Q: What is the target, and where is its site?

A: It is an AraC family transcriptional regulator from Rhodococcus, or possibly one domain of it. The site spans helices and neighboring loops in the second half of the chain.

Q: The target sequence is: MDTRANERAEETHIHAATPTEEQVWAFRAAIERATGVLMERYGLDAEQAKETLLQASRHAAVSMAQFAEDVLTSGRAGEPPEIRVVLDAASAPSGLRKAVAFIESEAARPIRLADIVAAAGVGARALQYDFVRHLHTTPTRYLRSVRLERAHRELQAADPQCETVASIATRWGFSSPGRFATQYRSVYGRSPRMTRSDARWSDRTTADPAENE

The starting design, a minibinder of 93 residues, is: SSPFEDIARMAAVAGAAILKDFEEAGDTDEAYIEEAADGLTLIRLIASDQRAPSVKQVMGLFRNLLFFLNPEDRAEMEQAIKDFSEKHPEALQ

This is the structural model for those sequences.
């Protein structure tokens, strides 16, 4: 059964100005266990998890030992919110923001995962985990979704007599028109040809004269 | 079996189908291939890692792989997701 420090902590909590040796042992044990919990929940190494625990305890205005106990007793659903605040403020959001900005600015270019990682300024695995945690996707899938949205916007504005689906797809890095059409339909629920036909330009040609407003 | 092990098994089946389709098509679309490979690798690493994200997040990564499947194989994997939800009723909450 369990910690001698737990029973003694209850007996001696009244004189908490200077902790006993047993309380010091209990504090250290709680911190190490909570460190392990954060490492598992967030994919952190031990140093990152301890730093997160320390900074979150400062935000919560309690000791690190007390905050560690709060983590251990709360379960995932009751996790102290200061952990998320610290993680959101840490380098992961900065690297994630840099990666997203790079993808959005360079989507028309033939960039790869390595280029995205370099722009983020963090390790490849750390970046991929941050995309999963915060955006529920991978960096390379995010790139494709940006490219697809840009192609969609161009299809909506296209002059069907001057722009082909294939030329728009190629401009945004899709090497196969058939694969592009399949990807496009899975996201937008209709073919890229139909989107081009229904484009704002089409109200100039007769395809849909009611849209001349 | 655990929800993570079940997703990893589903991803192995989907991955084999994706590779077969790439080979038969003679596919040279490097970005498309890279996206599929990154997703498969990440699912396998997360499933084996004691510090994995939630089951819901890993299922999200698996759903992204369905994109690479032909319609018939995709329908099979959609059924596998339904079977998974029945087997693990709280796993995707």
């Amino acid at each position: 059964m369990d910690t001698r420090a737990n029973e003694r902590a209850e007996e001696t909590h009244i004189h908490a100005a200077t902790p006993t040796e047993e309380q010091v042992w209990a504090f250290r044990a709680a911190i190490e266990r909570a460190t392990g919990v954060l490492m598992e929940r967030y994919g952190l190494d031990a140093e990152q998890a301890k730093e997160t625990l320390l900074q979150a305890s400062r935000h919560a205005a309690v000791s690190m030992a007390q905050f560690a106990e709060d983590v251990l007793t709360s379960g995932r659903a009751g996790e102290p919110p200061e952990i998320r605040v610290v993680l959101d403020a840490a380098s992961a959001p900065s690297g994630l923001r840099k990666a997203v900005a790079f993808i959005e600015s360079e989507a028309a270019r033939p960039i790869r995962l390595a280029d995205i990682v370099a722009a983020a300024g963090v390790g490849a695995r750390a970046l991929q985990y941050d995309f999963v945690r915060h955006l529920h996707t991978t960096p390379t899938r995010y790139l494709r979704s940006v490219r697809l949205e840009r192609a969609h916007r161009e299809l909506q504005a296209a002059d069907p007599q001057c722009e082909t689906v294939a030329s728009i797809a190629t401009r945004w890095g899709f090497s196969s028109p058939g694969r592009f059409a399949t990807q496009y339909r899975s996201v937008y629920g209709r073919s890229p040809r139909m989107t081009r036909s229904d484009a704002r330009w089409s109200d100039r040609t007769t395809a849909d004269p009611a849209e001349n407003e | 079996s655990s929800p993570f092990e079940d997703i990893a098994r589903m991803a192995a089946v989907a991955g084999a189908a994706i590779l077969k389709d790439f080979e038969e098509a003679g596919d040279t679309d490097e970005a498309y291939i890279e996206e599929a490979a990154d997703g498969l690798t990440l699912i396998r690493l997360i499933a084996s890692d004691q510090r994995a994200p939630s089951v819901k997040q890993v299922m999200g990564l698996f759903r992204n792989l369905l994109f690479f499947l032909n319609p018939e194989d995709r329908a099979e994997m959609e059924q596998a997701i339904k079977d998974f939800s029945e087997k693990h009723p709280e796993a995707l909450q």

How are its variants compared?

A: Every structure and outcome here is computed rather than measured, with each predicted complex judged at its binding interface. Each step edits the best design so far and is compared with it.

Q: The first step changes the binder's second helix, Y to K at position 32 and E to S at position 35. What happens?

A: The starting design cannot be placed reliably on the target, so neither old residue has known contacts. Predicted affinity falls, and the pair is dropped. The variant's placement is also uncertain, leaving no contacts to explain the result.

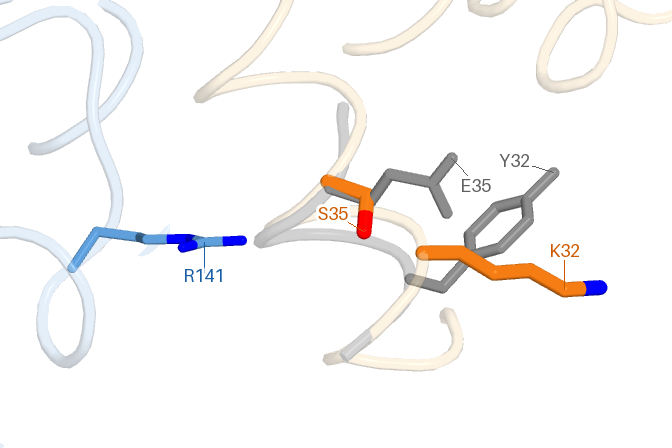
Y to K at position 32 and E to S at position 35 are overlaid near target R141, with old side chains gray, new ones orange and target residues blue. Throughout, dashed lines are the polar contacts of just the one model drawn; the text follows the consensus of the predictions, so the two can differ.

Q: What about E to P at position 30?

A: Binder E30, early in the second helix, likewise has no assignable partner. The edit is predicted to impair binding and is not kept. The pose stays unresolved, so whether the lost charge or proline's rigid backbone matters is unclear.

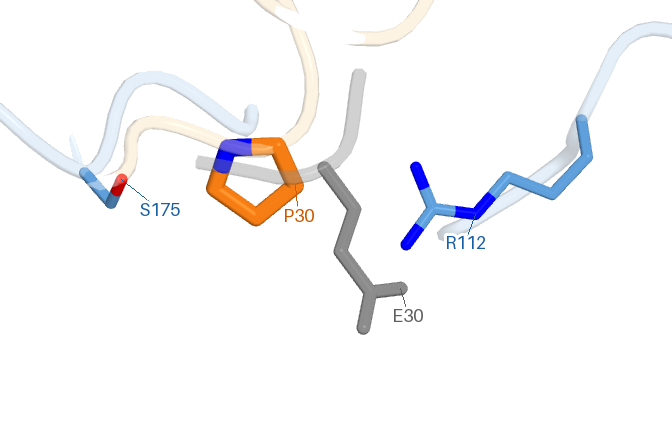
E to P at position 30 is shown with target R112 and S175.

Q: And Y to I at position 32, alone?

A: The binder tyrosine's contacts are still unknown. Predicted affinity decreases, and the starting design stays. There is again no dependable pose to interpret, though this single edit suggests that hydrophobic character alone cannot replace the tyrosine.

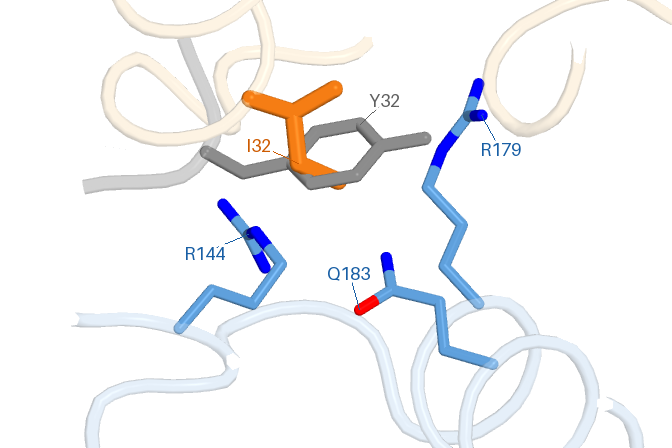
Y to I at position 32 appears with target R144, R179 and Q183.

Q: What does F to E at position 67 do?

A: Binder F67 sits in the third helix, with no contacts that can be trusted. Predicted affinity rises sharply, making this the best design so far. The binder now takes a well-defined pose, with E67 forming salt bridges to target R141 and R144 and a hydrogen bond to target Q183. A carboxylate complements these positive arginines as phenylalanine cannot, which probably anchors the helix.

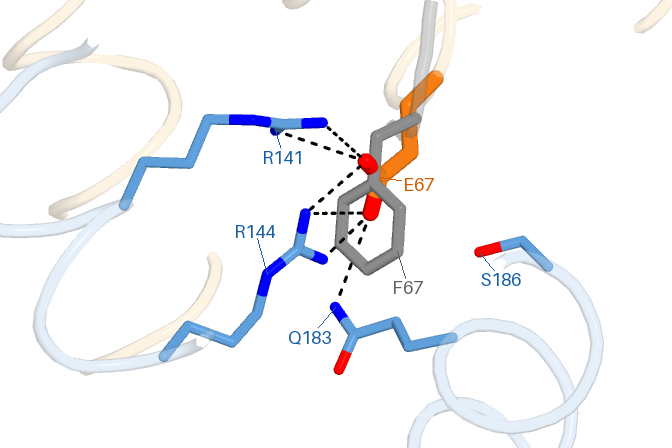
F to E at position 67 is shown with target R141, R144, Q183 and S186.

Q: Next come Y to R at position 32 and D to N at position 38. How do they fare?

A: In the binder's second helix, Y32 rests against target R179. D38 lies against target T138 and T140 and hydrogen bonds to target Q128 and T140, including the latter's backbone. Predicted affinity falls, so neither edit stays.

Binder R32 puts a positive charge beside target R179, and N38 loses the backbone bond. Elsewhere, binder D49 reaches target Y129 and binder Q57 bonds to target H136, while binder E67 loses target Q183. Charge repulsion and the missing backbone bond are both plausible causes, and this step cannot separate them.

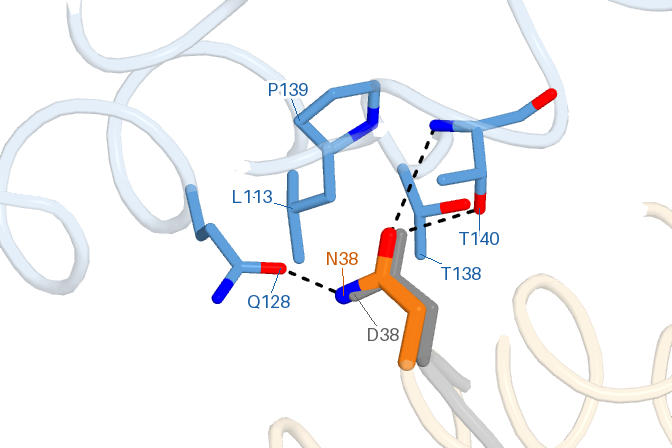
D to N at position 38 is shown among target L113, Q128, T138, P139 and T140.

Q: What follows from L to M at position 61?

A: Binder L61, in the third helix, nestles against target V132 and T137. Predicted affinity decreases greatly, and leucine stays. The variant has no reliable placement. Methionine is also hydrophobic, so the site probably depends on leucine's particular shape.

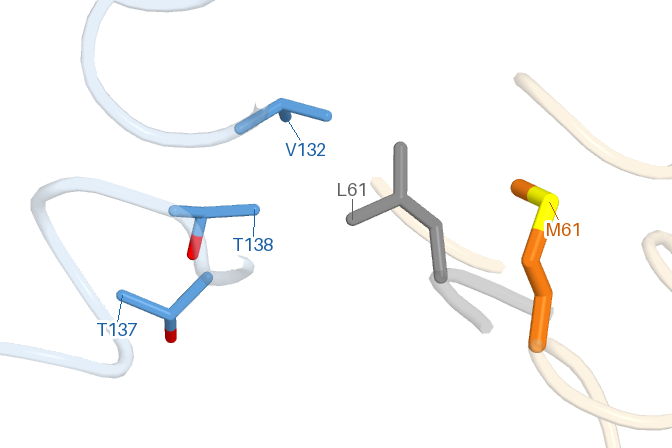
L to M at position 61 appears with target V132, T137 and T138.

Q: And E to R at position 35, with L to Y at position 61?

A: Binder E35 lies against target R141 and R144 and forms salt bridges with them, while binder L61 touches target V132 and T137. The pair is predicted to impair binding severely and is discarded. The pose becomes uncertain. Arginine would face like charges and tyrosine may crowd the leucine's space, but either could be responsible.

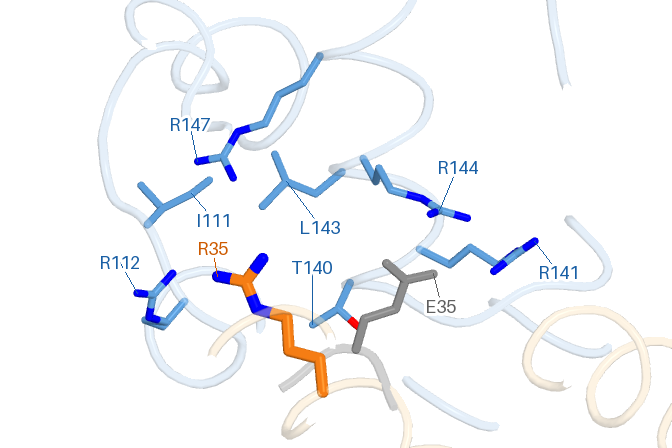
E to R at position 35 is laid onto the earlier pose, near target residues including T140, R141 and R144.

Q: How about L to Y at position 45 and S to E at position 48?

A: Both sit in the binder's second helix, where L45 only grazes target R125 and Y129, and S48 has no consistent partner. Predicted affinity increases, and both edits carry forward.

Binder Y45 leans on target R125, and its backbone hydrogen bonds to target Y129. Binder E48 and D49 form salt bridges with target R125. Binder D38 also gains a hydrogen bond to target T138, while binder L42 loses touch with target Y129. Surrounding the arginine with a ring and negative charges probably helps, though neither edit can take the credit alone.

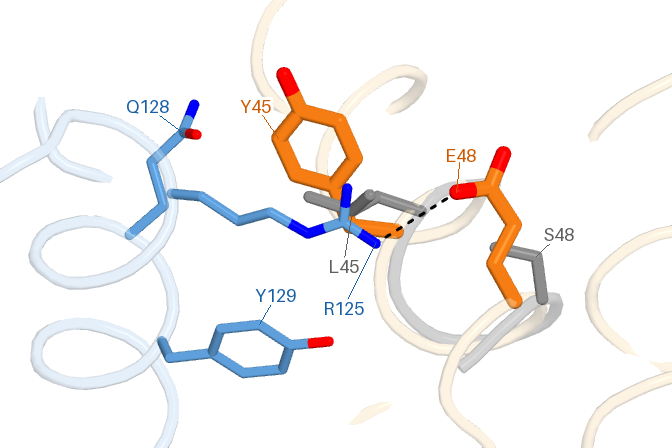
L to Y at position 45 and S to E at position 48 are shown with target R125, Q128 and Y129.

Q: What does S to L at position 54 bring?

A: Binder S54, in the third helix, makes no lasting target contact. The edit is predicted to improve binding and joins the best design so far. L54 settles against target Y129, V132 and R133. Binder L42 and R51 now also touch target Y129, although binder P53 loses its packing and binder Q57 its bond to the backbone of target V132. Leucine likely covers a nonpolar patch that serine is too small and polar to use.

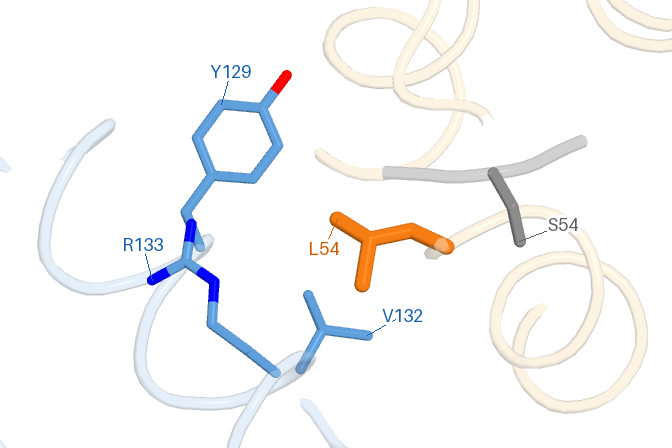
S to L at position 54 appears with target Y129, V132 and R133.

Q: And D to E at position 27?

A: Binder D27, in a loop, forms a salt bridge with target R179. Predicted affinity is essentially unchanged, so the best design so far stands. E27 makes the same bridge, suggesting that the loop accommodates either length of acidic side chain.

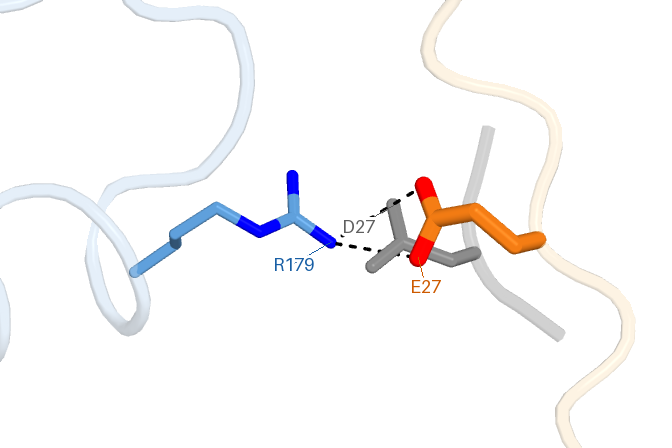
D to E at position 27 is shown with target R179.

Q: What happens with L to V at position 61?

A: Binder L61 at this point rests on target V132. Predicted affinity falls steeply, and the edit is rejected. The binder adopts a different pose, in which V61 has no regular target partner. Valine may be too short, which fits the idea that this position needs leucine's shape and reach.

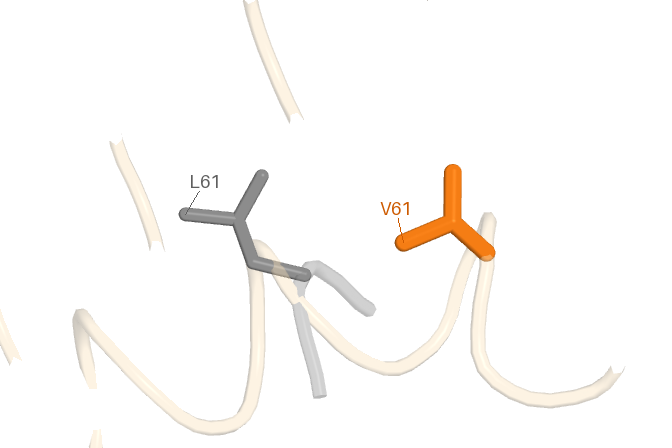
L to V at position 61 is shown in an overlay, with no target residue near enough to draw.

Q: What about L to Y at position 42 together with F to Y at position 68?

A: Binder L42, in the second helix, contacts target Q128, Y129 and V132. Binder F68, in the third, just brushes target R141. Predicted affinity decreases sharply, and both edits are dropped.

Y42 keeps the same neighbors and Y68 hydrogen bonds to target R141, but binder E35 loses its packing and salt bridge with that arginine. The new hydroxyl at 68 may draw the arginine away, or the ring at 42 may be too bulky. A new hydrogen bond does not guarantee a net gain.

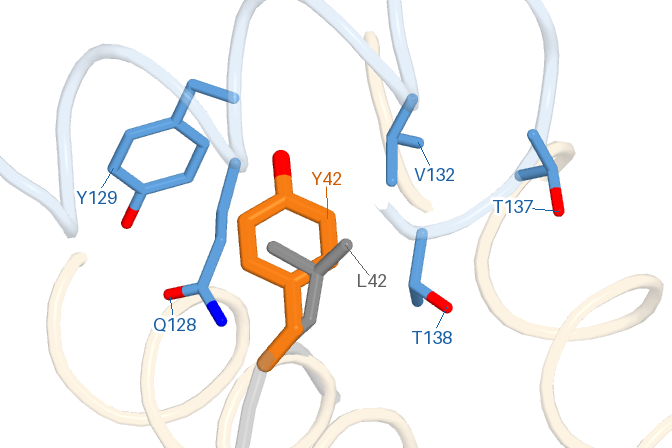
L to Y at position 42 is shown among target Q128, Y129, V132, T137 and T138.

Q: And E to D at position 30, with E to Q at position 35?

A: Binder E30 forms a salt bridge with target R112. Binder E35 touches target T140 and bridges to target R141 and R144. The pair is predicted to impair binding greatly, so the glutamates stay. The variant cannot be placed with confidence. Shortening one acid and neutralizing the other may weaken the charge pairing that positions the second helix, but their separate effects are unknown.

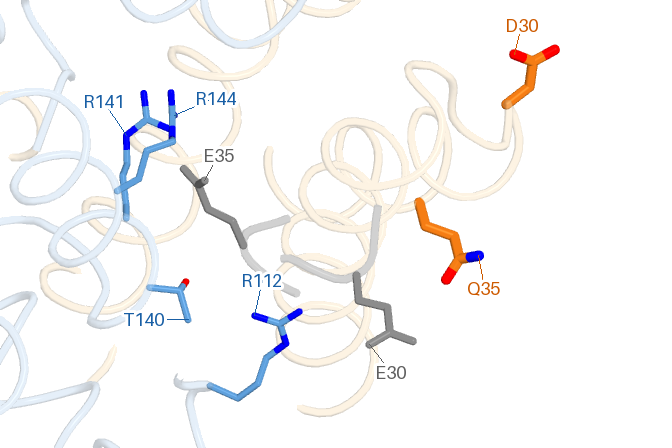
E to D at position 30 and E to Q at position 35 are laid onto the earlier pose, with target R112, T140, R141 and R144.

Q: How does D to E at position 27 fare alongside L to T at position 42?

A: Binder D27 pairs with target R179, and binder L42 lies against target Q128, Y129 and V132. Predicted affinity rises, and both edits are kept.

E27 retains the salt bridge, while T42 touches target Q128 and hydrogen bonds to it. Binder L61 regains target T137, and binder E67 loses its bond to target Q183. Because the edit at 27 alone makes little difference on the same design, threonine is the likely contributor. Its small, polar side chain seems to suit the target glutamine.

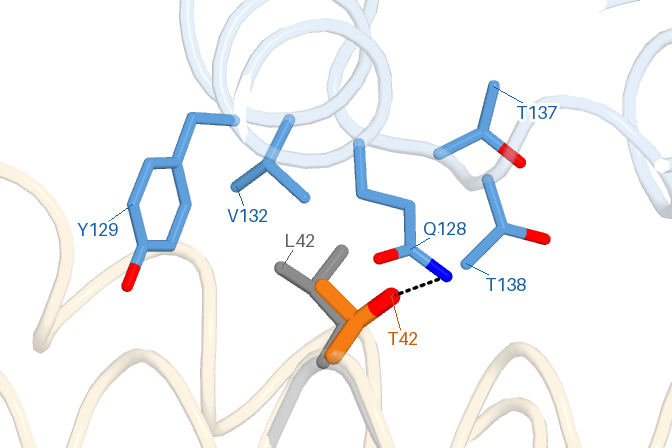
L to T at position 42 appears with target Q128, Y129, V132, T137 and T138.

Q: What about I to W at position 46 and D to Q at position 49?

A: Both old residues, late in the binder's second helix, press against target Y129. D49 also hydrogen bonds to it and forms a salt bridge with target R125. Predicted affinity falls, and neither edit is retained.

W46 only skims target Y129, and Q49 finds no stable partner. Binder Y45 loses its hold on target Y129 and binder T42 its bond to target Q128, although binder L61 gains target T138 and binder E67 regains target Q183. The lost charge, tryptophan's bulk, or both may loosen this end of the helix.

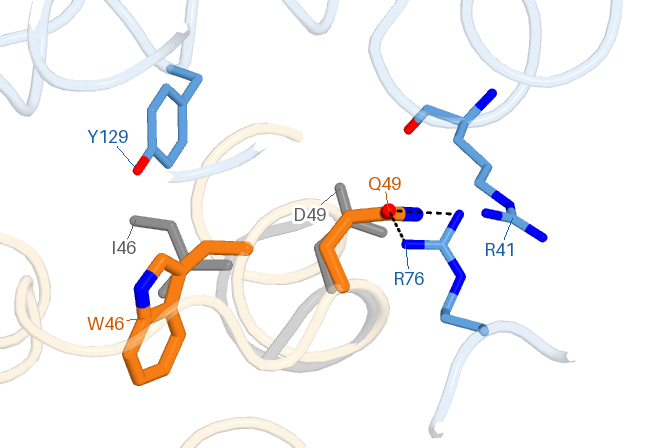
I to W at position 46 and D to Q at position 49 are shown in an overlay with target R41, R76 and Y129.

Q: And Y to Q at position 45?

A: Binder Y45 lies against target R125, Q128 and Y129, with its backbone bonded to that tyrosine. Predicted affinity holds about level, so Y45 stays. Q45 keeps the backbone bond and the packing with target R125 and Y129, and hydrogen bonds to target Q128. Binder N64 and E67 gain hydrogen bonds, but binder T42 loses target Q128 and binder D49 no longer rests on target Y129. The gains and losses may cancel.

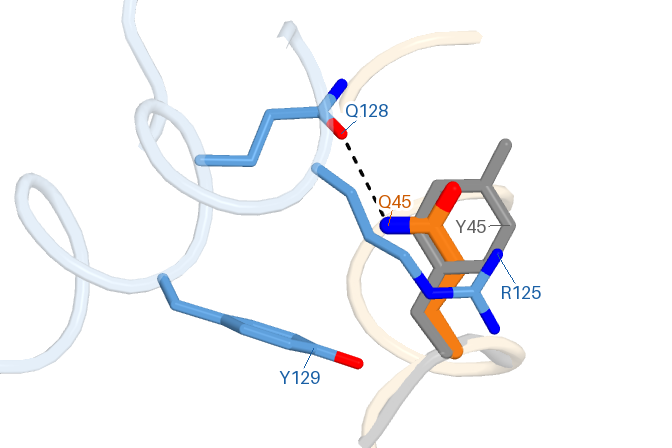
Y to Q at position 45 is shown with target R125, Q128 and Y129.

Q: Which design ranks highest overall?

A: The one carrying E27, T42, Y45, E48, L54 and E67, which has a confidently modelled interface and a predicted affinity far above the start. Its sequence is: SSPFEDIARMAAVAGAAILKDFEEAGETDEAYIEEAADGLTTIRYIAEDQRAPLVKQVMGLFRNLLEFLNPEDRAEMEQAIKDFSEKHPEALQ

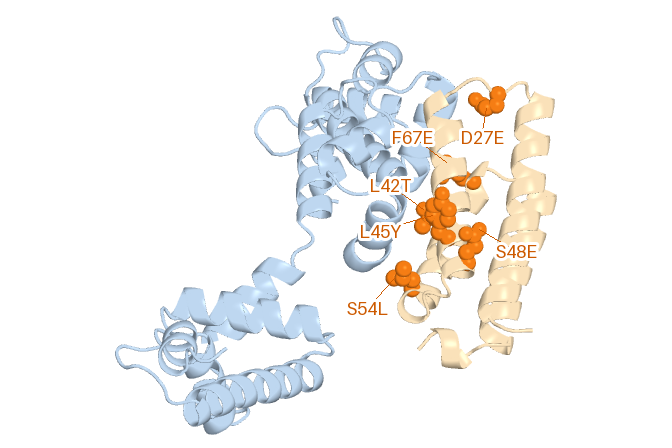
The whole final complex shows the target in pale blue and the binder in pale orange, with side chains that differ from the start as orange spheres.

Q: What does this target want from a binder?

A: The predictions favor acidic side chains facing its arginines. Binder E35 and E67 meet target R141 and R144, and the edit at 67 gives the largest predicted gain. Binder E48 and D49 meet target R125, binder E30 meets target R112, and binder D29 and either acid at 27 meet target R179.

They also favor closely fitted packing around target Y129 and V132, from binder I46, L54 and especially L61, along with binder Y32 against target R179. Binder D38 and T42 supply hydrogen bonds around target Q128, and binder position 45 accepts tyrosine or glutamine.

The predictions argue against replacing binder L61, even with methionine or valine, and against isoleucine at 32. With less certainty, since those edits come in pairs, they also disfavor positive charge at 32 or 35, neutralizing the acids at 35, 38 or 49, and large aromatic rings at 42 or 46.